# Mutating a minibinder against a DUF718 domain protein

The target is a DUF718 domain protein.

Target sequence: MTTTSTPKREEQRLAQIIRVKPEHIAEYVRIHNPIPEPIERRIRECNIIDYSIFHDPQTNLLFASFKYIGSDYQRDMERMRSDPETLKWWKVTDAMQESLNVNSQGSTDTSNAWWTPCREVFRQA

Starting binder sequence: LPDGLKMSEKQQKRLDKVTEKFRERVRGLLALMPEIVAGDGSVAEKLAALRQVAKSIAFQFLRFGNFLTQLEEEVRKDQQ

Here is the predicted structure of the unmutated complex.
């Protein structure tokens, strides 16, 4: 009898950083409190939960953290990129940000990530 | 390079372009500092503006360092 009875946790925790332009900090905070309902809905539909964005005023880095609970991250990110409301939103937020990746063209760039992923070095459940 | 690492012509052009843009951005940010010091703001306003320029300069160094790391990884991969 071959079994995989032990539940597999498919939860991934991701962390990403980008710079917010100093002249846009106040507006950036305002438009996220709250985010537009179509944006909130698409994030949930793409299996993203526990989504936080932190601002470090010392560096003006934005630190994003979220859990991904889906089974196909690439497909879910394609679903994000295909959503007209998400594309409209990203044009606004991309203009407020500066990527650490000089080659990135923005949030829709699949070859040069706009947000820089961070390695998880510790987790306590 | 004497140790055998060589960039392609495309990689060298990209390094030259990114290096030039980095230098231009830092030079522009540095040029703001005497304008802020000499300007019409209060002491508190001037210090706040200078801190934001300093943060922006620091970010440009992080960004350039990230690019150099990525380029080195590309060059090493191409040499294998």
């Amino acid at each position: 009898m071959t079994t995989t009875s032990t539940p597999k946790r498919e939860e991934q925790r991701l962390a990403q950083i980008i710079r917010v332009k100093p002249e846009h900090i106040a507006e950036y905070v305002r438009i996220h409190n709250p985010i537009p309902e179509p944006i909130e809905r698409r994030i949930r539909e793409c299996n993203i939960i526990d989504y936080s964005i932190f601002h470090d005023p010392q560096t003006n880095l934005l630190f994003a953290s979220f859990k991904y609970i889906g089974s196909d991250y690439q497909r879910d990110m394609e679903r994000m990129r295909s959503d007209p409301e998400t594309l409209k939103w990203w044009k606004v937020t991309d203009a407020m940000q500066e990527s650490l990746n000089v080659n990135s063209q923005g949030s829709t760039d699949t070859s040069n990530a706009w947000w820089t992923p961070c390695r998880e070095v510790f987790r306590q459940a | 390079l004497p140790d055998g690492l060589k960039m392609s012509e495309k990689q060298q052009k990209r390094l030259d372009k990114v290096t030039e843009k980095f230098r231009e951005r830092v030079r522009g940010l540095l040029a703001l500092m005497p304008e802020i010091v000499a300007g019409d703001g209060s002491v508190a306003e001037k210090l706040a503006a200078l801190r934001q320029v300093a943060k922006s300069i620091a970010f440009q160094f992080l960004r350039f360092g990230n690019f150099l790391t990525q380029l080195e990884e590309e060059v090493r991969k191409d040499q294998q």

All structures and effects on binding described here are computed predictions, not laboratory measurements.

## Trial 1: D3P, R14H, K55A

In our computational screen, D3P, R14H and K55A together are predicted to strengthen binding over the starting design. On the binder's second helix, Lys55 hydrogen-bonds to the backbone of target Pro57 and lies against Gln58, whereas the much shorter Ala55 rests on Thr59 in the same target loop. On the first helix, Arg14 only grazes target Asn103, and His14 forms a hydrogen bond with it. Binder position 3, in a loop, has no lasting contact either way.

The compact alanine or the new hydrogen bond could explain the gain. All three mutations are carried forward, and this design becomes the reference, the best so far, on which the next trial is built.

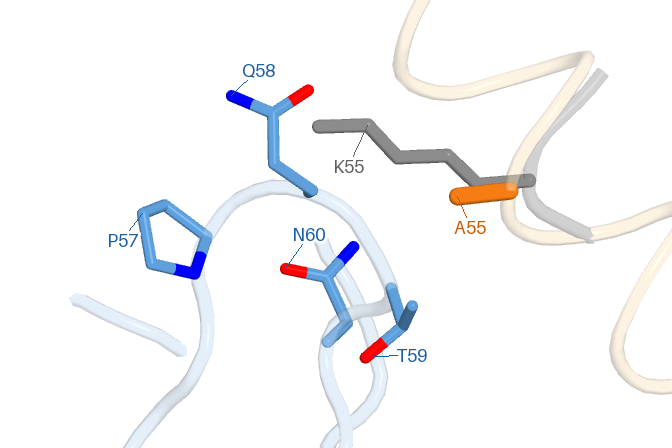
K55A beside target Pro57, Gln58 and Thr59, with the old side chain in gray, the new one in orange and target residues in blue. These views use one predicted model apiece and draw its polar contacts as dashes; the description keeps to bonds found in a majority of the models.

## Trial 2: V18W, Q52H, N66H

The V18W, Q52H, N66H variant is predicted to bind less strongly than the reference, and is set aside. Trp18, on the first helix, leans on target Val102, which valine hardly reached. His52, on the second, keeps the glutamine's contact with target Pro22 and its hydrogen bond to Asn60. Further along, His66 lies against target Leu100 and Asn101 but lacks Asn66's hydrogen bond to the Leu100 backbone. That loss may outweigh both the added packing and a new salt bridge from binder Arg25 to target Glu98.

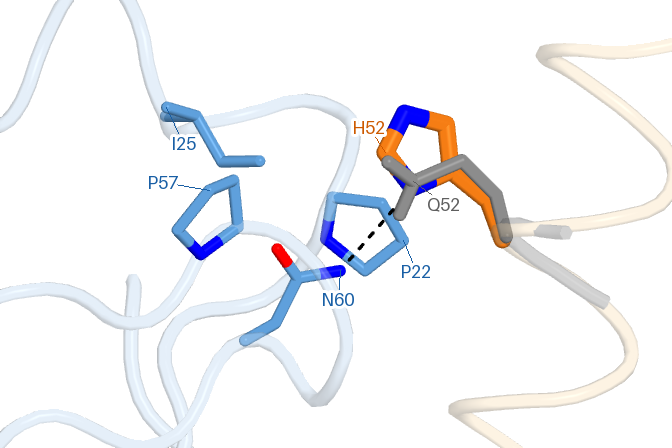
Q52H with target Pro22, Ile25, Pro57 and Asn60.

## Trial 3: K13A, Q52D, S56D

K13A, Q52D and S56D leave the binder's modelled hold on the target tighter than the reference's. On the second helix, Ser56 hydrogen-bonds to target Arg19, while Asp56 sits against that arginine and forms a salt bridge with it. Asp52 preserves the contact with target Pro22 and the hydrogen bond to Asn60 using a shorter side chain. Binder position 13 stays out of the interface.

The new charge pair is the most obvious candidate for the gain, even though Asp56 lies near the acidic target Glu98 and binder Arg25 now approaches the basic target Arg19. This design, with all three mutations, becomes the reference.

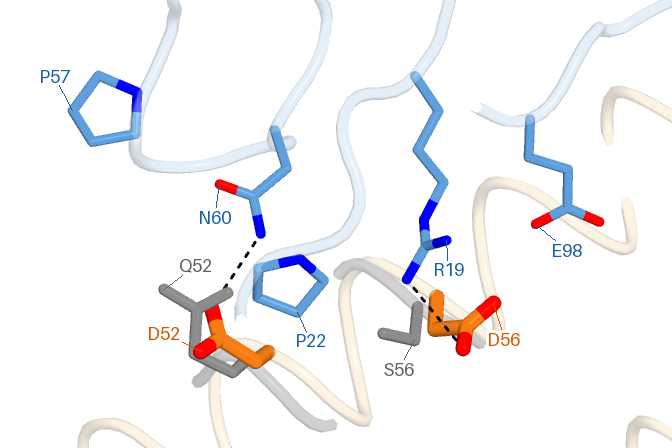
Q52D and S56D with target Arg19, Pro22, Asn60 and Glu98.

## Trial 4: D52Q, D56E, F59Q

The D52Q, D56E, F59Q variant shows far poorer predicted binding, so the reference stands. In the reference, Phe59 on the second helix nestles among target Arg19, Leu61, Glu98, Ser99 and Leu100. The variant docks differently: Gln52 meets target Arg81 and Thr108, Glu56 pairs with Arg81 instead of Arg19, and Gln59 hydrogen-bonds to target Thr110 and Ser111. Exchanging an aromatic ring for a polar amide plausibly removes an anchor, although the other two mutations also alter residues at the original site.

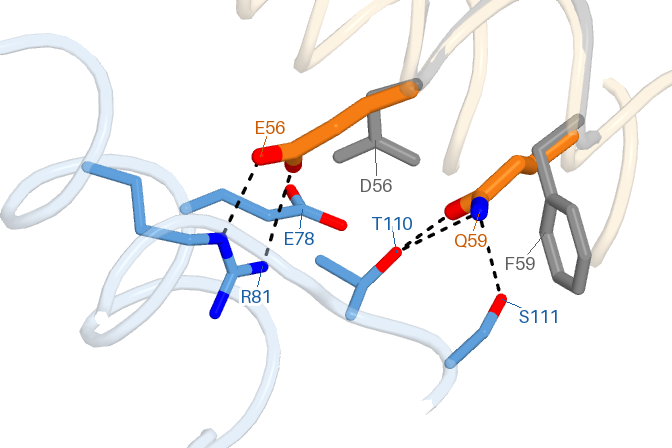
F59Q and D56E with target Glu78, Arg81, Thr110 and Ser111, the old binder superimposed on the new pose.

## Trial 5: D52Q, D56A, K77E

D52Q, D56A and K77E are predicted to weaken binding and are not kept. Binder Ala56 scarcely reaches target Arg19 and cannot make the aspartate's salt bridge. Gln52 still hydrogen-bonds to target Asn60 but comes away from Pro22, and binder position 77 has no stable contact before or after. Binder Arg25 is no longer near target Arg19, but any relief from repulsion seems too small to repay the lost contacts.

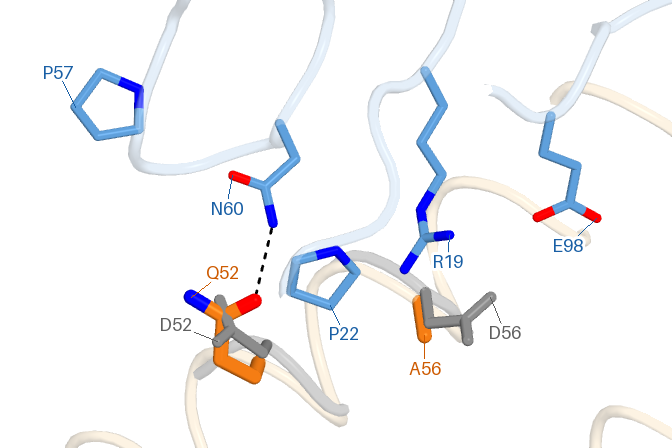
D52Q and D56A with target Arg19, Pro22, Asn60 and Glu98.

## Trial 6: H14Q, D52Q, L62Q

With H14Q, D52Q and L62Q, the binder is expected to bind much less strongly than the reference, which stays in place. Gln14 hydrogen-bonds to target Asn103, which His14 only brushes in the current reference. Gln62, on the second helix, makes fuller contact with target Leu100 than the leucine did. Gln52 again keeps target Asn60 and loses Pro22. These modest changes do not explain so large a drop.

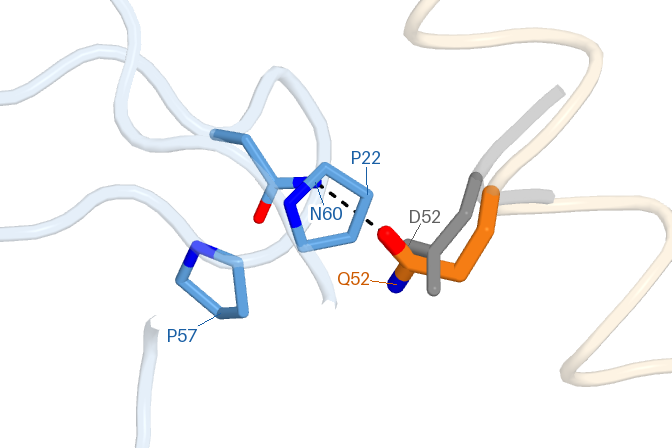
D52Q with target Pro22, Pro57 and Asn60.

## Trial 7: E20A, K21R, F64Y

E20A, K21R and F64Y leave the computed hold on the target about as it was, and the reference is retained. Binder positions 20 and 21 lie on the first helix and 64 on the second, and none engages the target consistently in either form. The salt bridge between binder Arg25 and target Glu98 appears again, as in trial 2, and again brings no evident benefit.

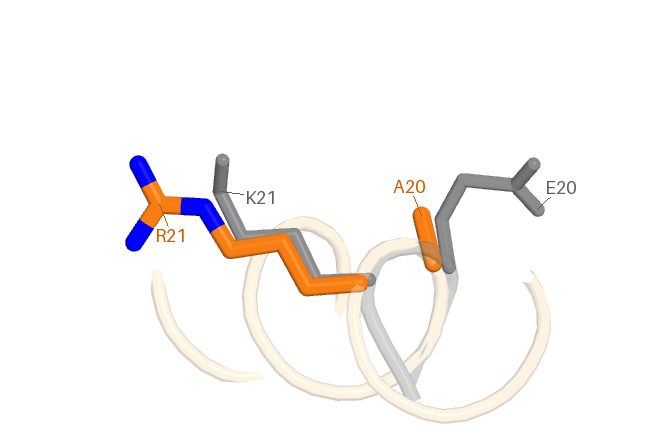
E20A and K21R, with no target residue near enough to draw.

## Trial 8: L15Y, R23I, L47Q

The L15Y, R23I, L47Q variant shows essentially unchanged predicted binding and is not adopted. The chemistry changes considerably: the first helix gains an aromatic ring and loses a charge, and the second trades a leucine for an amide. None of these positions makes a persistent target contact before or after, which probably explains the tolerance. Binder Arg25 ceases to sit near target Arg19, with no apparent reward.

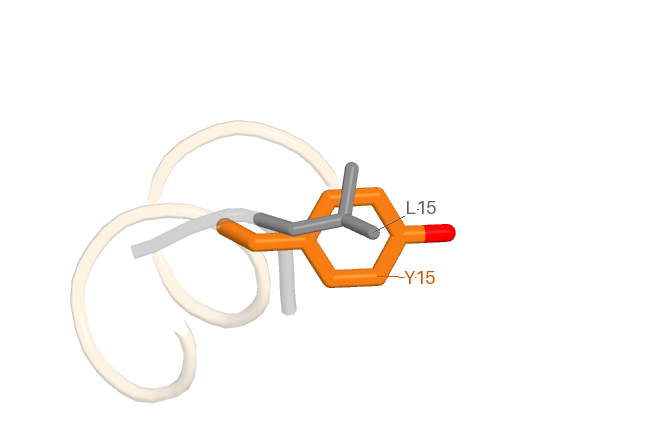
L15Y, with no target residue close enough to be shown.

## Trial 9: D56S, R63Q, N66D

In the screen, D56S, R63Q and N66D are predicted to weaken binding severely, and the reference is kept. The variant cannot be placed reliably, so we can only reason from what it gives up. Binder Arg63, on the second helix, forms a salt bridge with target Glu98, hydrogen-bonds to the Ser99 backbone and lies across Leu100 and Val102. Glutamine lacks both its charge and its reach. Ser56 forfeits the charge pair with target Arg19, and Asp66 lacks the amide donor that Asn66 may use to bond to the target's Leu100 backbone.

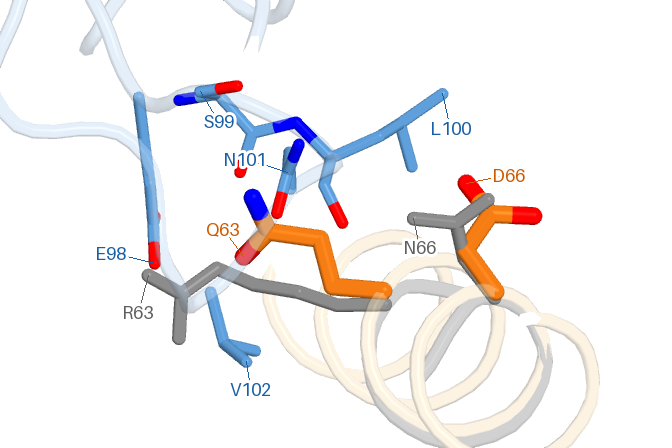
R63Q and N66D with target Glu98 through Val102, the variant overlaid on the reference pose.

## Trial 10: F59L, F67E, Q70E

The F59L, F67E, Q70E variant is computed to bind far less strongly than the reference and is discarded. No dependable docking emerges. In the reference, Phe59 covers the patch around target Leu61 and Leu100, while further along the second helix Phe67 rests on target Val102 and Gln70 hydrogen-bonds to target Asn101. Leucine offers less surface than a phenyl ring, and Glu67 would bring a charge against a valine. Lost nonpolar packing is a reasonable inference, though the mutation at 70 may contribute.

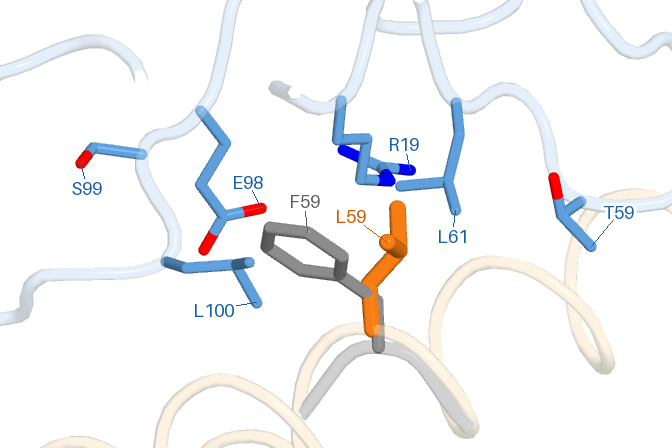
F59L with target Arg19, Leu61, Glu98 and Leu100, the variant overlaid on the reference pose.

## Trial 11: R51I, R63Y, N66M

R51I, R63Y and N66M leave the predicted hold much looser, so the reference is unchanged. The variant's position on the target is uncertain. All three original residues sit on the second helix and hydrogen-bond to the target's main chain: Arg51 at Pro57, Arg63 at Ser99 and Asn66 at Leu100. Isoleucine and methionine side chains cannot donate such bonds, and tyrosine cannot replace the salt bridge to target Glu98. Hydrophobic bulk appears to be a poor substitute along these target loops.

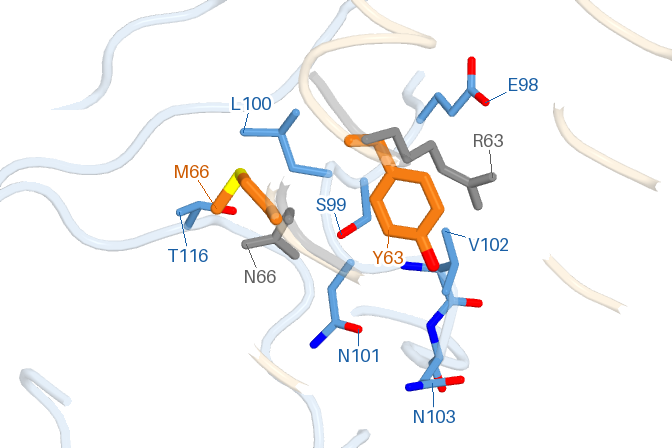
R63Y and N66M with target Glu98 through Asn103, the variant superimposed on the reference pose.

## Trial 12: D56Q, F59Y, Q70D

The D56Q, F59Y, Q70D variant shows much poorer binding in the prediction and is dropped. With no trustworthy model of this complex, the explanations are tentative. Gln56 removes the charge facing target Arg19, Tyr59 adds a hydroxyl that may be hard to accommodate near target Leu61 and Leu100, and Asp70 may be too short to keep the hydrogen bond to target Asn101.

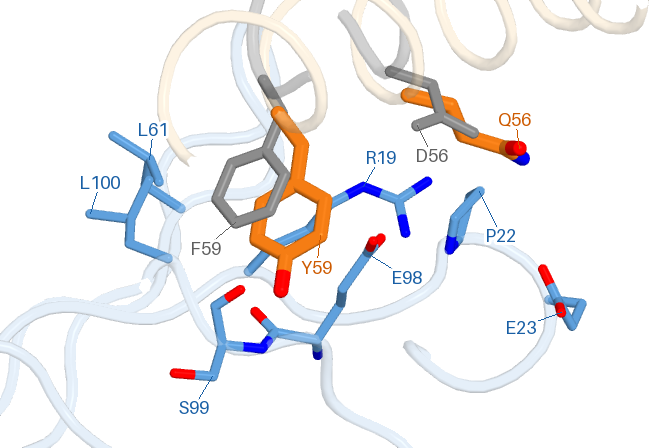
F59Y and D56Q with target Arg19, Leu61, Glu98 and Leu100, the variant placed on the reference pose.

## Trial 13: D40E, D52Q, N66L

D40E, D52Q and N66L are predicted to weaken binding sharply, and none is carried forward. Binder Leu66 contacts target Leu100 and Asn101 without the asparagine's backbone hydrogen bond, much as His66 does in trial 2. Gln52 loses the bond to target Asn60 and only skims Pro22. Position 40, in a binder loop, remains uninvolved. Losing hydrogen bonds at two well-separated points on the second helix could account for the drop.

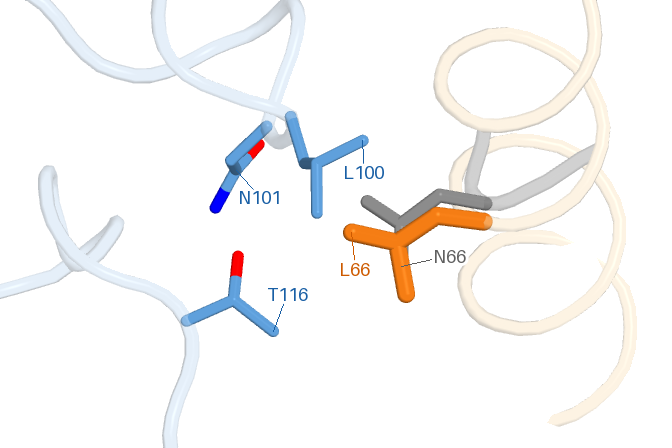
N66L with target Leu100, Asn101 and Thr116.

## Trial 14: R51M, F59L, R63F

The R51M, F59L, R63F variant is expected to bind far more weakly than the reference, which is retained. It finds no convincing placement on the target. Met51 cannot supply the arginine's hydrogen bond to the backbone of target Pro57, and Leu59 shrinks the central packing residue. Phe63 might still cover target Leu100 and Val102, but offers no polar partner for Glu98 or Ser99. Any of these losses could matter.

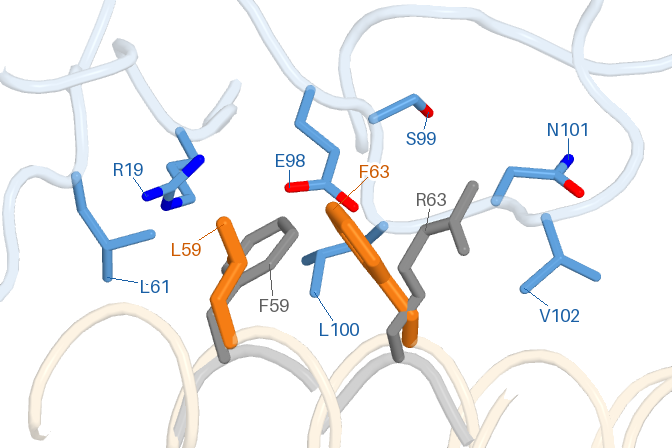
R63F and F59L with target Arg19, Leu61 and Glu98 through Val102, the variant overlaid on the reference pose.

## Trial 15: D52N, F59W, Q70S

D52N, F59W and Q70S leave the modelled hold looser than the reference's and are not kept. Trp59 retains all of the phenylalanine's partners, reaches target Ile18 and adds a hydrogen bond to the backbone of target Glu98. Asn52 preserves the contacts with target Pro22 and Asn60. However, Ser70 lets go of target Asn101, and binder Asn66, though not mutated, now rests on target Leu100 without its hydrogen bond. These losses, or the missing charge at 52, may outweigh whatever the larger ring adds.

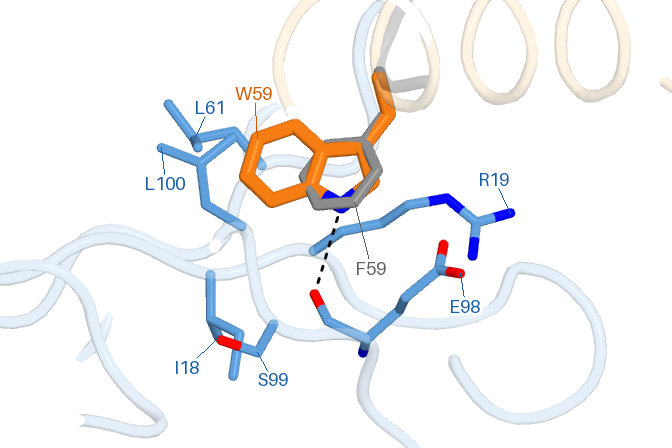
F59W with target Ile18, Arg19, Leu61 and Glu98 through Leu100.

## Trial 16: P3A, D52Q, A55R

The P3A, D52Q, A55R variant shows far poorer computed binding, and the reference stands. Arg55 gives up the alanine's contact with target Thr59, lies against Gln58 and hydrogen-bonds to the backbones of Pro57 and Gln58, resembling the starting lysine. Gln52 touches target Pro22 but loses Asn60, and binder position 3 still has no lasting contact. Binder Arg25 and Asp56 are no longer near like charges on the target, yet neither this nor the new bonds rescues the design. A long side chain at 55 may keep the helix from seating closely, but its effect cannot be separated from that of D52Q.

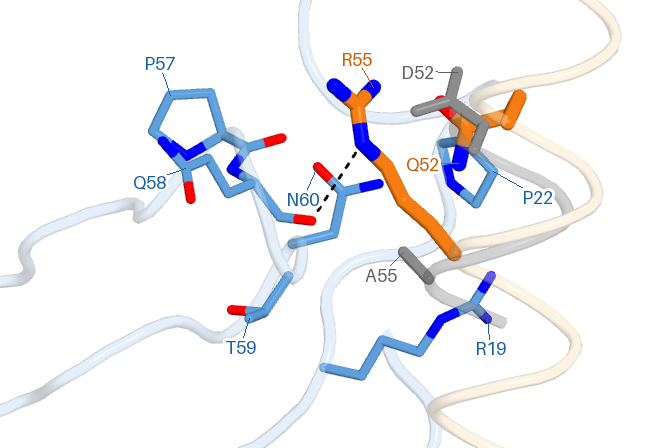
A55R and D52Q with target Pro22 and Pro57 through Asn60.

## The final design and what the target wants

The best design is that of trial 3, which carries D3P, K13A, R14H, Q52D, K55A and S56D. It is predicted to bind far better than the start, and its interface is modelled with confidence.

Final binder sequence: LPPGLKMSEKQQAHLDKVTEKFRERVRGLLALMPEIVAGDGSVAEKLAALRDVAADIAFQFLRFGNFLTQLEEEVRKDQQ

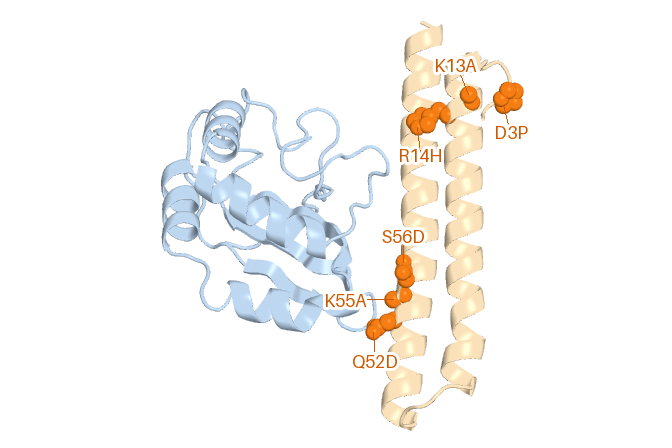
The final complex, with the target in pale blue, the binder in pale orange and side chains that differ from the start as orange spheres.

The predictions favor an interface carried by the binder's second helix. At its centre they favor Phe59, against the patch formed by target Arg19, Leu61 and Glu98 through Leu100. Complementary charges flank the ring, with Asp56 facing target Arg19 and Arg63 facing target Glu98, which also takes a hydrogen bond from binder Gln60.

Toward the start of the helix, the favored arrangement has Arg51 bonding to the backbone of target Pro57, a short Asp52 meeting target Pro22 and Asn60, and a small Ala55 against target Thr59. Toward the other end, the amides of Asn66 and Gln70 bond to the target's Leu100 backbone and Asn101 respectively, and Phe67 covers target Val102.

Because the mutations come in groups, each of these preferences is an inference. Still, every variant that replaces Arg51, Asp52, Asp56, Phe59, Arg63, Asn66 or Gln70 is predicted to bind worse, while trials confined to positions outside the interface change little. The predictions argue against altering the central ring, removing the flanking charges, or trading hydrogen bonds to the target's backbone for extra bulk.